A helical surface that mixes charged side chains with exposed hydrophobic ones poses a chemical problem: a binder must cover the greasy patches without stranding a charge or crowding its neighbours. Here that surface belonged to the auxiliary subunit of a putative acetyltransferase A from Pentapetalae, and the binder was a nanobody. All structures and binding effects described here were predicted, not measured.

Target sequence: MDEQKETEDVEELTKAIAFKPELQMLHLRAAFYESMSDYDLALRDCEAALCLDPNHKETLELYNRTLKESAEFYT

Starting nanobody: QVQLVESGGGLVQAGGSLRLSCAASGITSRRYLIAWYRQDPGKQRALVARILAFGVVQYDDSVKGRFTISRDNAKNTVHLQMNSLKPEDTAVYYCNAIVAGDLGDYWGQGTQVTVSS

Backbone model:
């Protein structure tokens, strides 16, 4: 249920971003991707948002958290 | 374990150039960021430049157009090319790494950059 809602929100955000990319839209889509464990997509949206505002604290925090969460394998 | 070793610091006259290197070992993922910070006496470390996992770069406004950050993925080394150096660039420079799937926050021991007028 939450995944279906998140997928629908991502689709709506993707349409908005295609029309006019804005910091808050990219940040929000990154947050949904992180919640969905789509870590590479989250990281890419964070990087795009940080191109618009390199000092956006919430996006930096999301980026750093997502990077640390994206572990797949450890020996 | 991730270890970071800075090199390339030194004494240079204003207007000169230095190339700092941060050699990383023990990195277990291709997704990592490297940042350069500077520390002035009595102050907190401040971001100078950062290169993100997918290649986006960030610069402090005071160094834009003079400093260039780059990554050599074959050697897990990040460079900071410092051109048109000013006395106010004098500081200890540290590299910092955040690595995918690693909870550690890794720092080098620092390299001194001194720019004489």
């Amino acid at each position: 249920m939450d995944e279906q809602k998140e997928t629908e929100d991502v689709e709506e955000l993707t349409k908005a971003i295609a029309f006019k990319p804005e910091l808050q839209m990219l940040h929000l889509r990154a947050a949904f991707y992180e919640s969905m464990s789509d870590y590479d997509l989250a990281l890419r949206d964070c990087e795009a948002a940080l191109c618009l505002d390199p000092n956006h604290k919430e996006t930096l925090e999301l980026y750093n958290r997502t990077l640390k969460e994206s572990a797949e394998f450890y020996t | 374990q991730v270890q970071l070793v800075e090199s390339g610091g030194g004494l240079v006259q204003a207007g000169g150039s230095l190339r700092l290197s941060c050699a990383a070992s023990g990195i277990t993922s291709r997704r990592y960021l490297i940042a350069w910070y500077r520390q002035d006496p009595g102050k907190q470390r401040a971001l100078v430049a950062r290169i993100l996992a997918f290649g986006v770069v960030q610069y402090d406004d005071s160094v834009k157009g003079r400093f260039t950050i780059s990554r050599d993925n074959a050697k897990n080394t990040v460079h900071l090319q410092m051109n048109s150096l000013k006395p106010e660039d004098t500081a200890v420079y540290y590299c910092n790494a955040i690595v995918a799937g690693d909870l550690g926050d890794y720092w080098g021991q620092g390299t001194q950059v001194t720019v004489s007028s």

Residues are numbered sequentially along each chain, without an antibody numbering scheme. Every swap was made in the nanobody, and each candidate was built on the current lead, initially the starting design.

The first candidate was L33I/Q58K/D102G. In CDR1, Leu33 lay against the target's Tyr63 and Leu67; in CDR2, Gln58 rested on target Pro54 and hydrogen-bonded to its backbone; in CDR3, Asp102 grazed target Lys68. Predicted binding was reduced. No reliable bound arrangement emerged, and no single swap could be blamed.

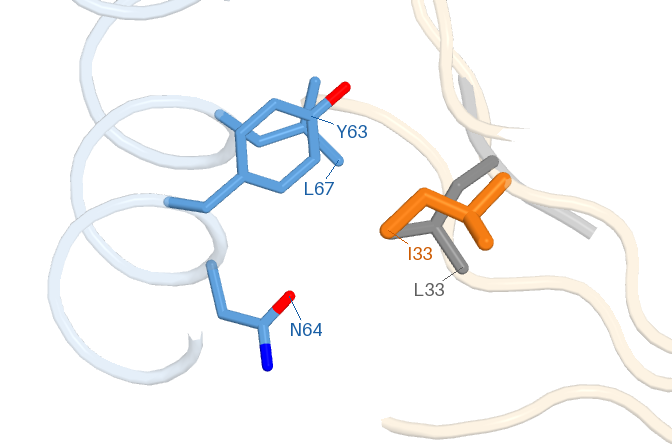
L33I beside target Tyr63, Asn64 and Leu67, with the old side chain gray, the new one orange and target residues blue. These views use one predicted model apiece and draw its polar contacts as dashes; only those that persist from model to model count as bonds in the text.

I98W replaced a CDR3 isoleucine nestled against the target's Asn64, Leu67 and Lys68. The variant was predicted to associate far less readily than the current lead. It could not be placed with confidence, probably because the indole ring was too bulky for this stretch of helix.

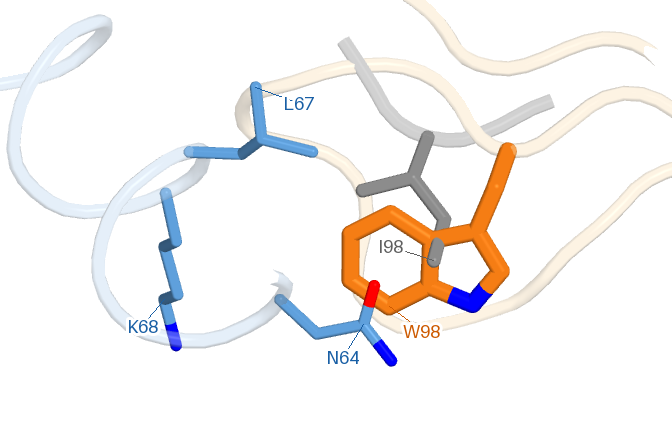
I98W with target Asn64, Leu67 and Lys68.

In L52Y/G101D/L103G, the outgoing CDR2 Leu52 touched target Glu47 and Tyr63, Gly101 made backbone hydrogen bonds with target Leu67 and Lys68, and Leu103 brushed Lys68. Set against the current lead, its computed binding was about the same, so the swaps were dropped. The nanobody shifted: Tyr52 met target Leu60, Tyr63 and Asn64, Asp101 reached Tyr74, and Gly103 bonded to the Ala71 backbone. New salt bridges to target Glu47 may have offset the hydrogen bonds lost by nanobody Ala53.

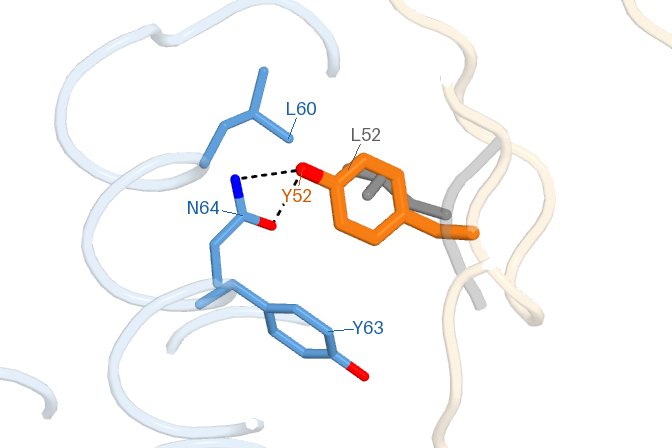
L52Y with target Leu60, Tyr63 and Asn64, the old binder laid onto the new pose.

R31H/L52V/V56Y changed Leu52 along with Arg31, which formed a salt bridge with target Asp40 and bonded to the Ser70 backbone, and Val56, which touched target Glu47 and Cys51. The prediction was a far worse binder. No convincing complex formed. Mostly neutral histidine would be a poor partner for Asp40, though any of the swaps could have contributed.

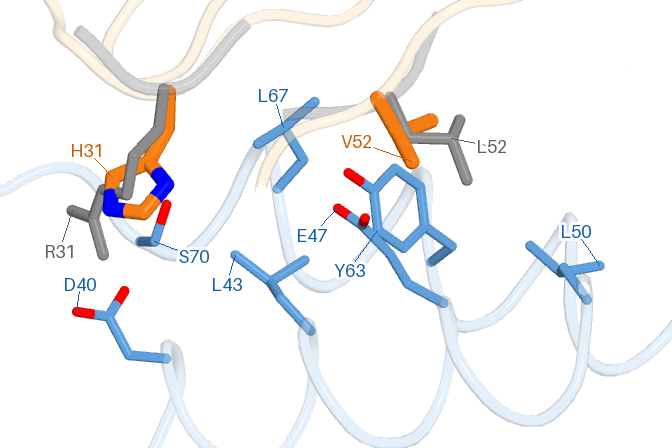
R31H and L52V laid onto the earlier pose, with target Asp40, Glu47, Tyr63 and neighbours.

L52E altered only the leucine lying against target Glu47 and Tyr63. Per the model, binding moved sharply downward. The complex became uncertain, plausibly because a carboxylate beside Glu47 brought repulsion in place of hydrophobic contact.

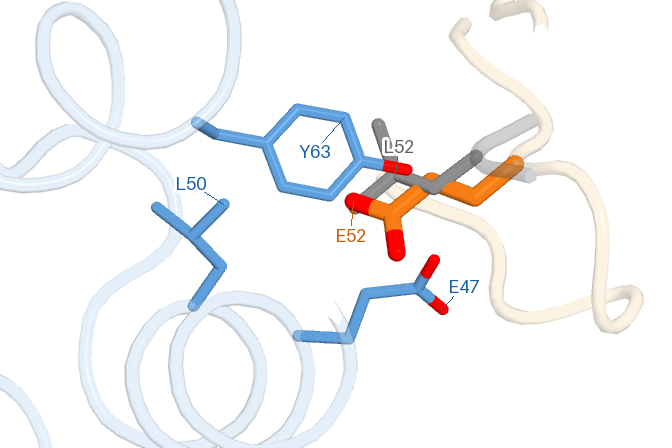
L52E laid onto the earlier pose, with target Glu47, Leu50 and Tyr63.

V56S replaced the valine that touched target Cys51 and Glu47 and bonded to the latter through its backbone. Predicted binding was roughly maintained, and the current lead stayed. Ser56 hydrogen-bonded to Glu47, apparently a fair trade for the lost packing.

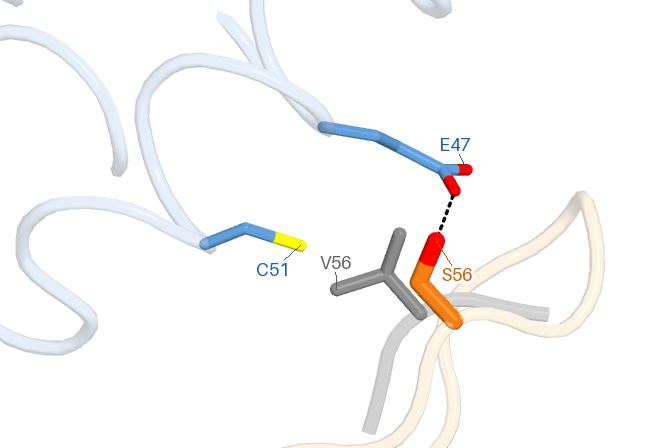
V56S with target Glu47 and Cys51.

F54Y added a hydroxyl to the CDR2 ring covering target Asp40, Leu43, Arg44 and Glu47. This candidate was expected to associate about as readily as the current lead and was not kept. Tyr54 retained most of the packing and hydrogen-bonded to Asp40, while nanobody Arg31 stopped leaning on that aspartate, perhaps cancelling any gain.

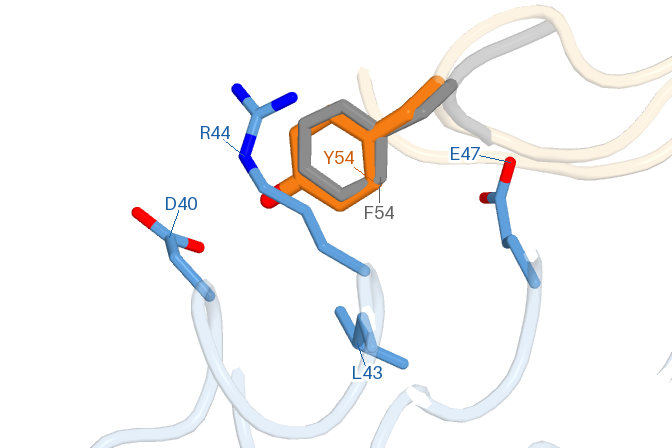
F54Y with target Asp40, Leu43, Arg44 and Glu47.

I98V trimmed a methyl group from the side chain facing target Asn64, Leu67 and Lys68. Its computed binding proved far superior, and it became the current lead. Val98 kept the same partners. Elsewhere, nanobody Arg31 reached target Leu67 and Tyr74, and Arg50 bonded to the Pro54 backbone, although Leu33 lost Leu67. Together with the tryptophan result, this suggested a tight spot where less bulk let the nanobody settle better.

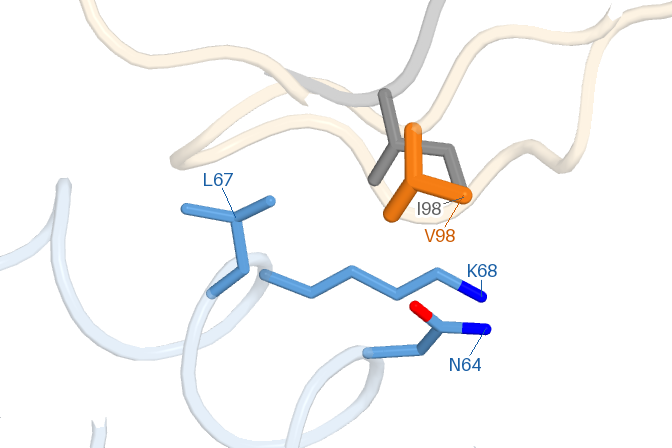
I98V with target Asn64, Leu67 and Lys68.

Next came F54V/Q58I/G104L. Phe54 covered target Leu43, Arg44 and Glu47; Gln58 now touched target Leu50 and Pro54 and bonded to the Leu50 backbone; Gly104 skimmed Lys68. This was probably a much worse binder, according to the prediction. Its placement was unresolved. Losing both a broad ring and a hydrogen-bonding amide could explain that, but the effects were inseparable.

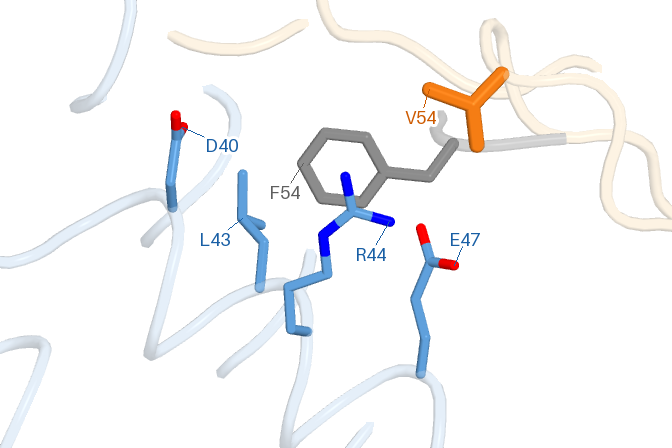
F54V laid onto the earlier pose, with target Asp40, Leu43, Arg44 and Glu47.

G101K put a long side chain on the glycine whose backbone bonded to that of target Lys68. Modelled binding fell steeply, and no dependable complex was found. Aspartate had been tolerated here, alongside other swaps and in a shifted pose, so lysine's length or positive charge near Lys68 was a likelier cause than the loss of glycine alone.

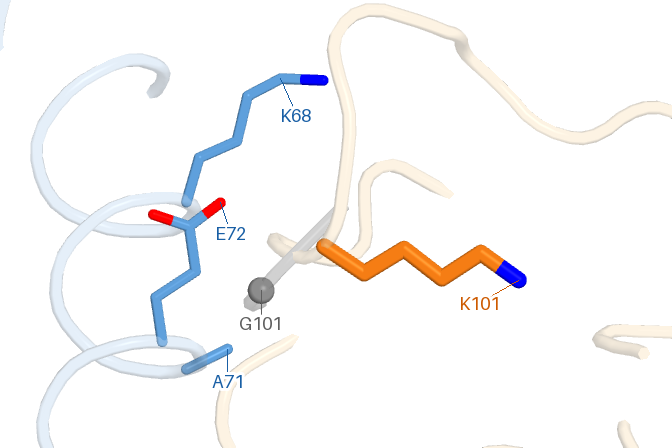
G101K with target Lys68, Ala71 and Glu72.

Q58N shortened the amide that lay against target Leu50 and Pro54. Binding was predicted to be enhanced, making this the current lead. Asn58 kept the hydrogen bond to the Leu50 backbone and the Pro54 contact, and nanobody Val56 gained packing against Glu47, while Arg31 let go of Leu67 and Tyr74. A shorter side chain may have made the same bond with less flexibility to give up.

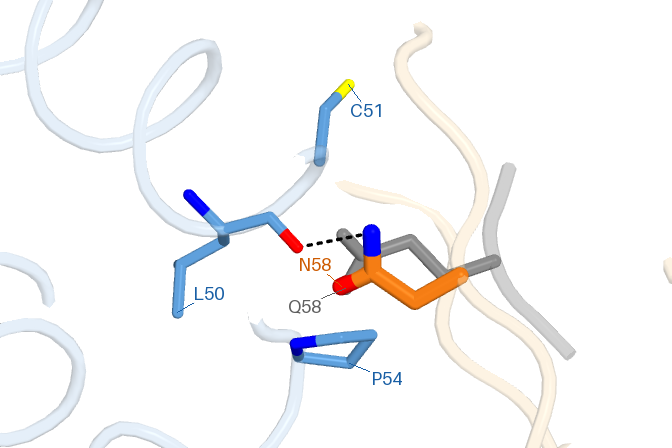
Q58N with target Leu50, Cys51 and Pro54.

N58Y exchanged that asparagine, with its bond to target Leu50, for an aromatic ring. The variant was expected to associate less readily. Tyr58 still touched Pro54 but lacked the hydrogen bond, which probably mattered. Nanobody Arg50 and Val98 also lost contact with target Leu60 and Asn64, respectively.

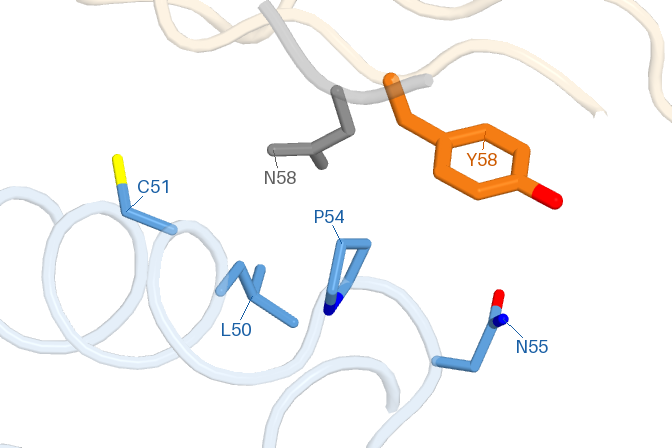
N58Y with target Leu50, Cys51, Pro54 and Asn55.

T28I/R31K/V56A changed Thr28, which had no steady partner, Arg31, paired with target Asp40, and Val56, against target Glu47 and Cys51. Its predicted binding was superior, and it became the current lead. Lys31 kept the salt bridge, bonded to the backbone of target Ala71 and Glu72, and lay against Tyr74. Nanobody Arg30 gained a salt bridge to Glu72 and contact with Phe73, which Ile28 only grazed. Ala56 stayed against Glu47. Engaging the target's terminal loop plausibly helped, though no swap could be credited alone.

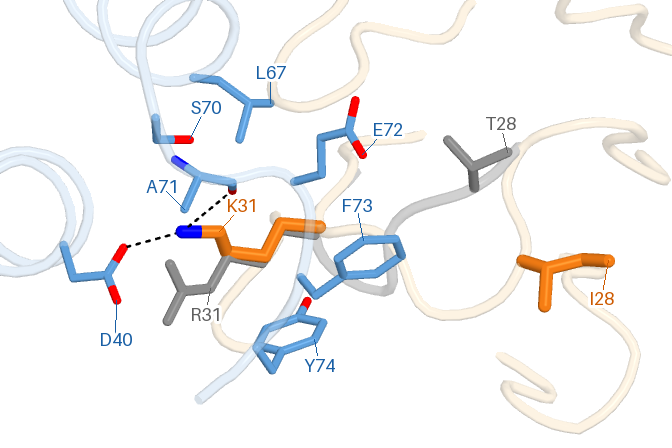
R31K and T28I with target Asp40, Leu67 and Ser70 through Tyr74.

A100Q enlarged a CDR3 alanine touching target Leu67 and Glu72. The prediction was a roughly neutral change, and it was not adopted. Gln100 touched Leu67 and Ser70, perhaps compensating for nanobody Lys31 losing its bonds to Ala71 and Glu72.

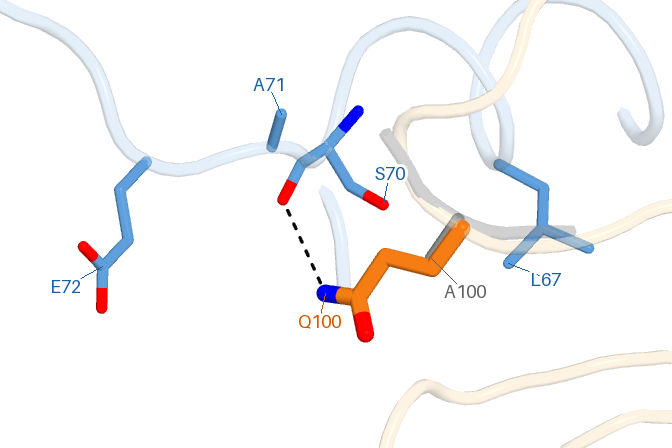
A100Q with target Leu67, Ser70, Ala71 and Glu72.

F54I removed the ring spanning target Asp40, Leu43, Arg44, Glu47 and now Tyr74. Computed binding dropped markedly, with no trustworthy arrangement. Since tyrosine had been tolerated, the site seemed to need a flat aromatic face that a branched aliphatic chain could not supply.

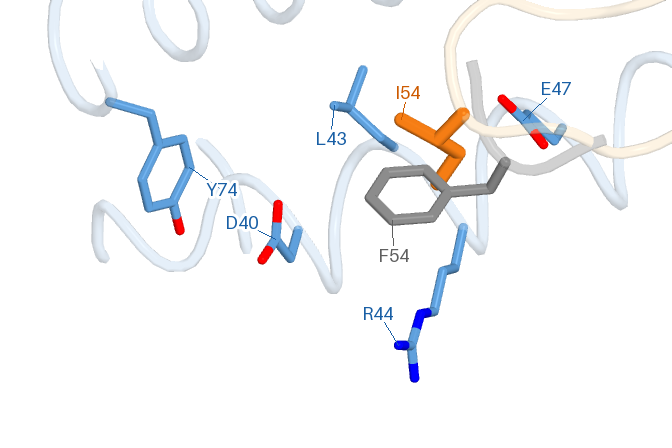
F54I with target Asp40, Leu43, Arg44, Glu47 and Tyr74.

A100P placed proline at the alanine beside target Leu67 and Glu72. Predicted binding was greatly reduced. Pro100 touched Leu67 and Ala71, but nanobody Arg30 lost Glu72 and Phe73. As glutamine had fitted, proline's constrained backbone was a likelier culprit than size.

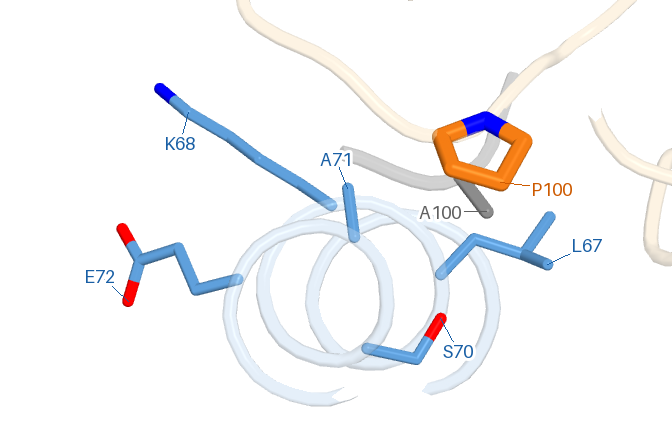
A100P with target Leu67, Lys68, Ser70, Ala71 and Glu72.

The best design overall carried T28I/R31K/V56A/Q58N/I98V and was predicted to bind far better than the start.

Final nanobody: QVQLVESGGGLVQAGGSLRLSCAASGIISRKYLIAWYRQDPGKQRALVARILAFGAVNYDDSVKGRFTISRDNAKNTVHLQMNSLKPEDTAVYYCNAVVAGDLGDYWGQGTQVTVSS

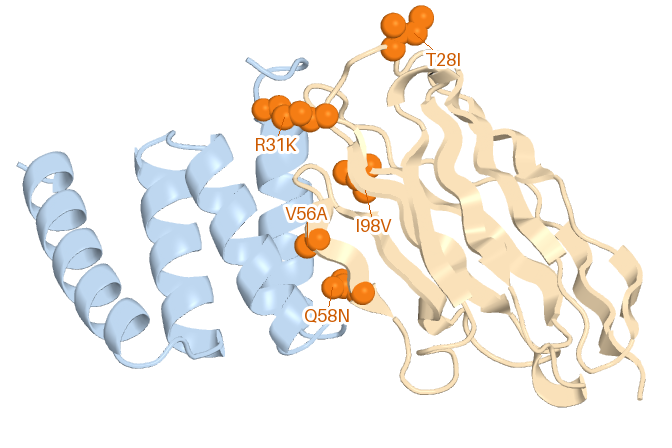
The final complex, target pale blue and binder pale orange, with side chains that differ from the start as orange spheres.

For this target, the predictions favored an aromatic ring at nanobody position 54 over target Leu43 and Arg44, leucine at 52 beside Tyr63, and compact valine at 98 against Asn64, Leu67 and Lys68. Around that core, they favored a short amide at 58 for the Leu50 backbone, positive side chains at 30 and 31 for Glu72 and Asp40, and a CDR2 backbone free to hydrogen-bond with Glu47. Small residues sufficed at 56 and 100, and glycine served at 101. They disfavored negative charge at 52, branched aliphatic chains at 54, large rings at 58 and 98, proline at 100 and lysine at 101.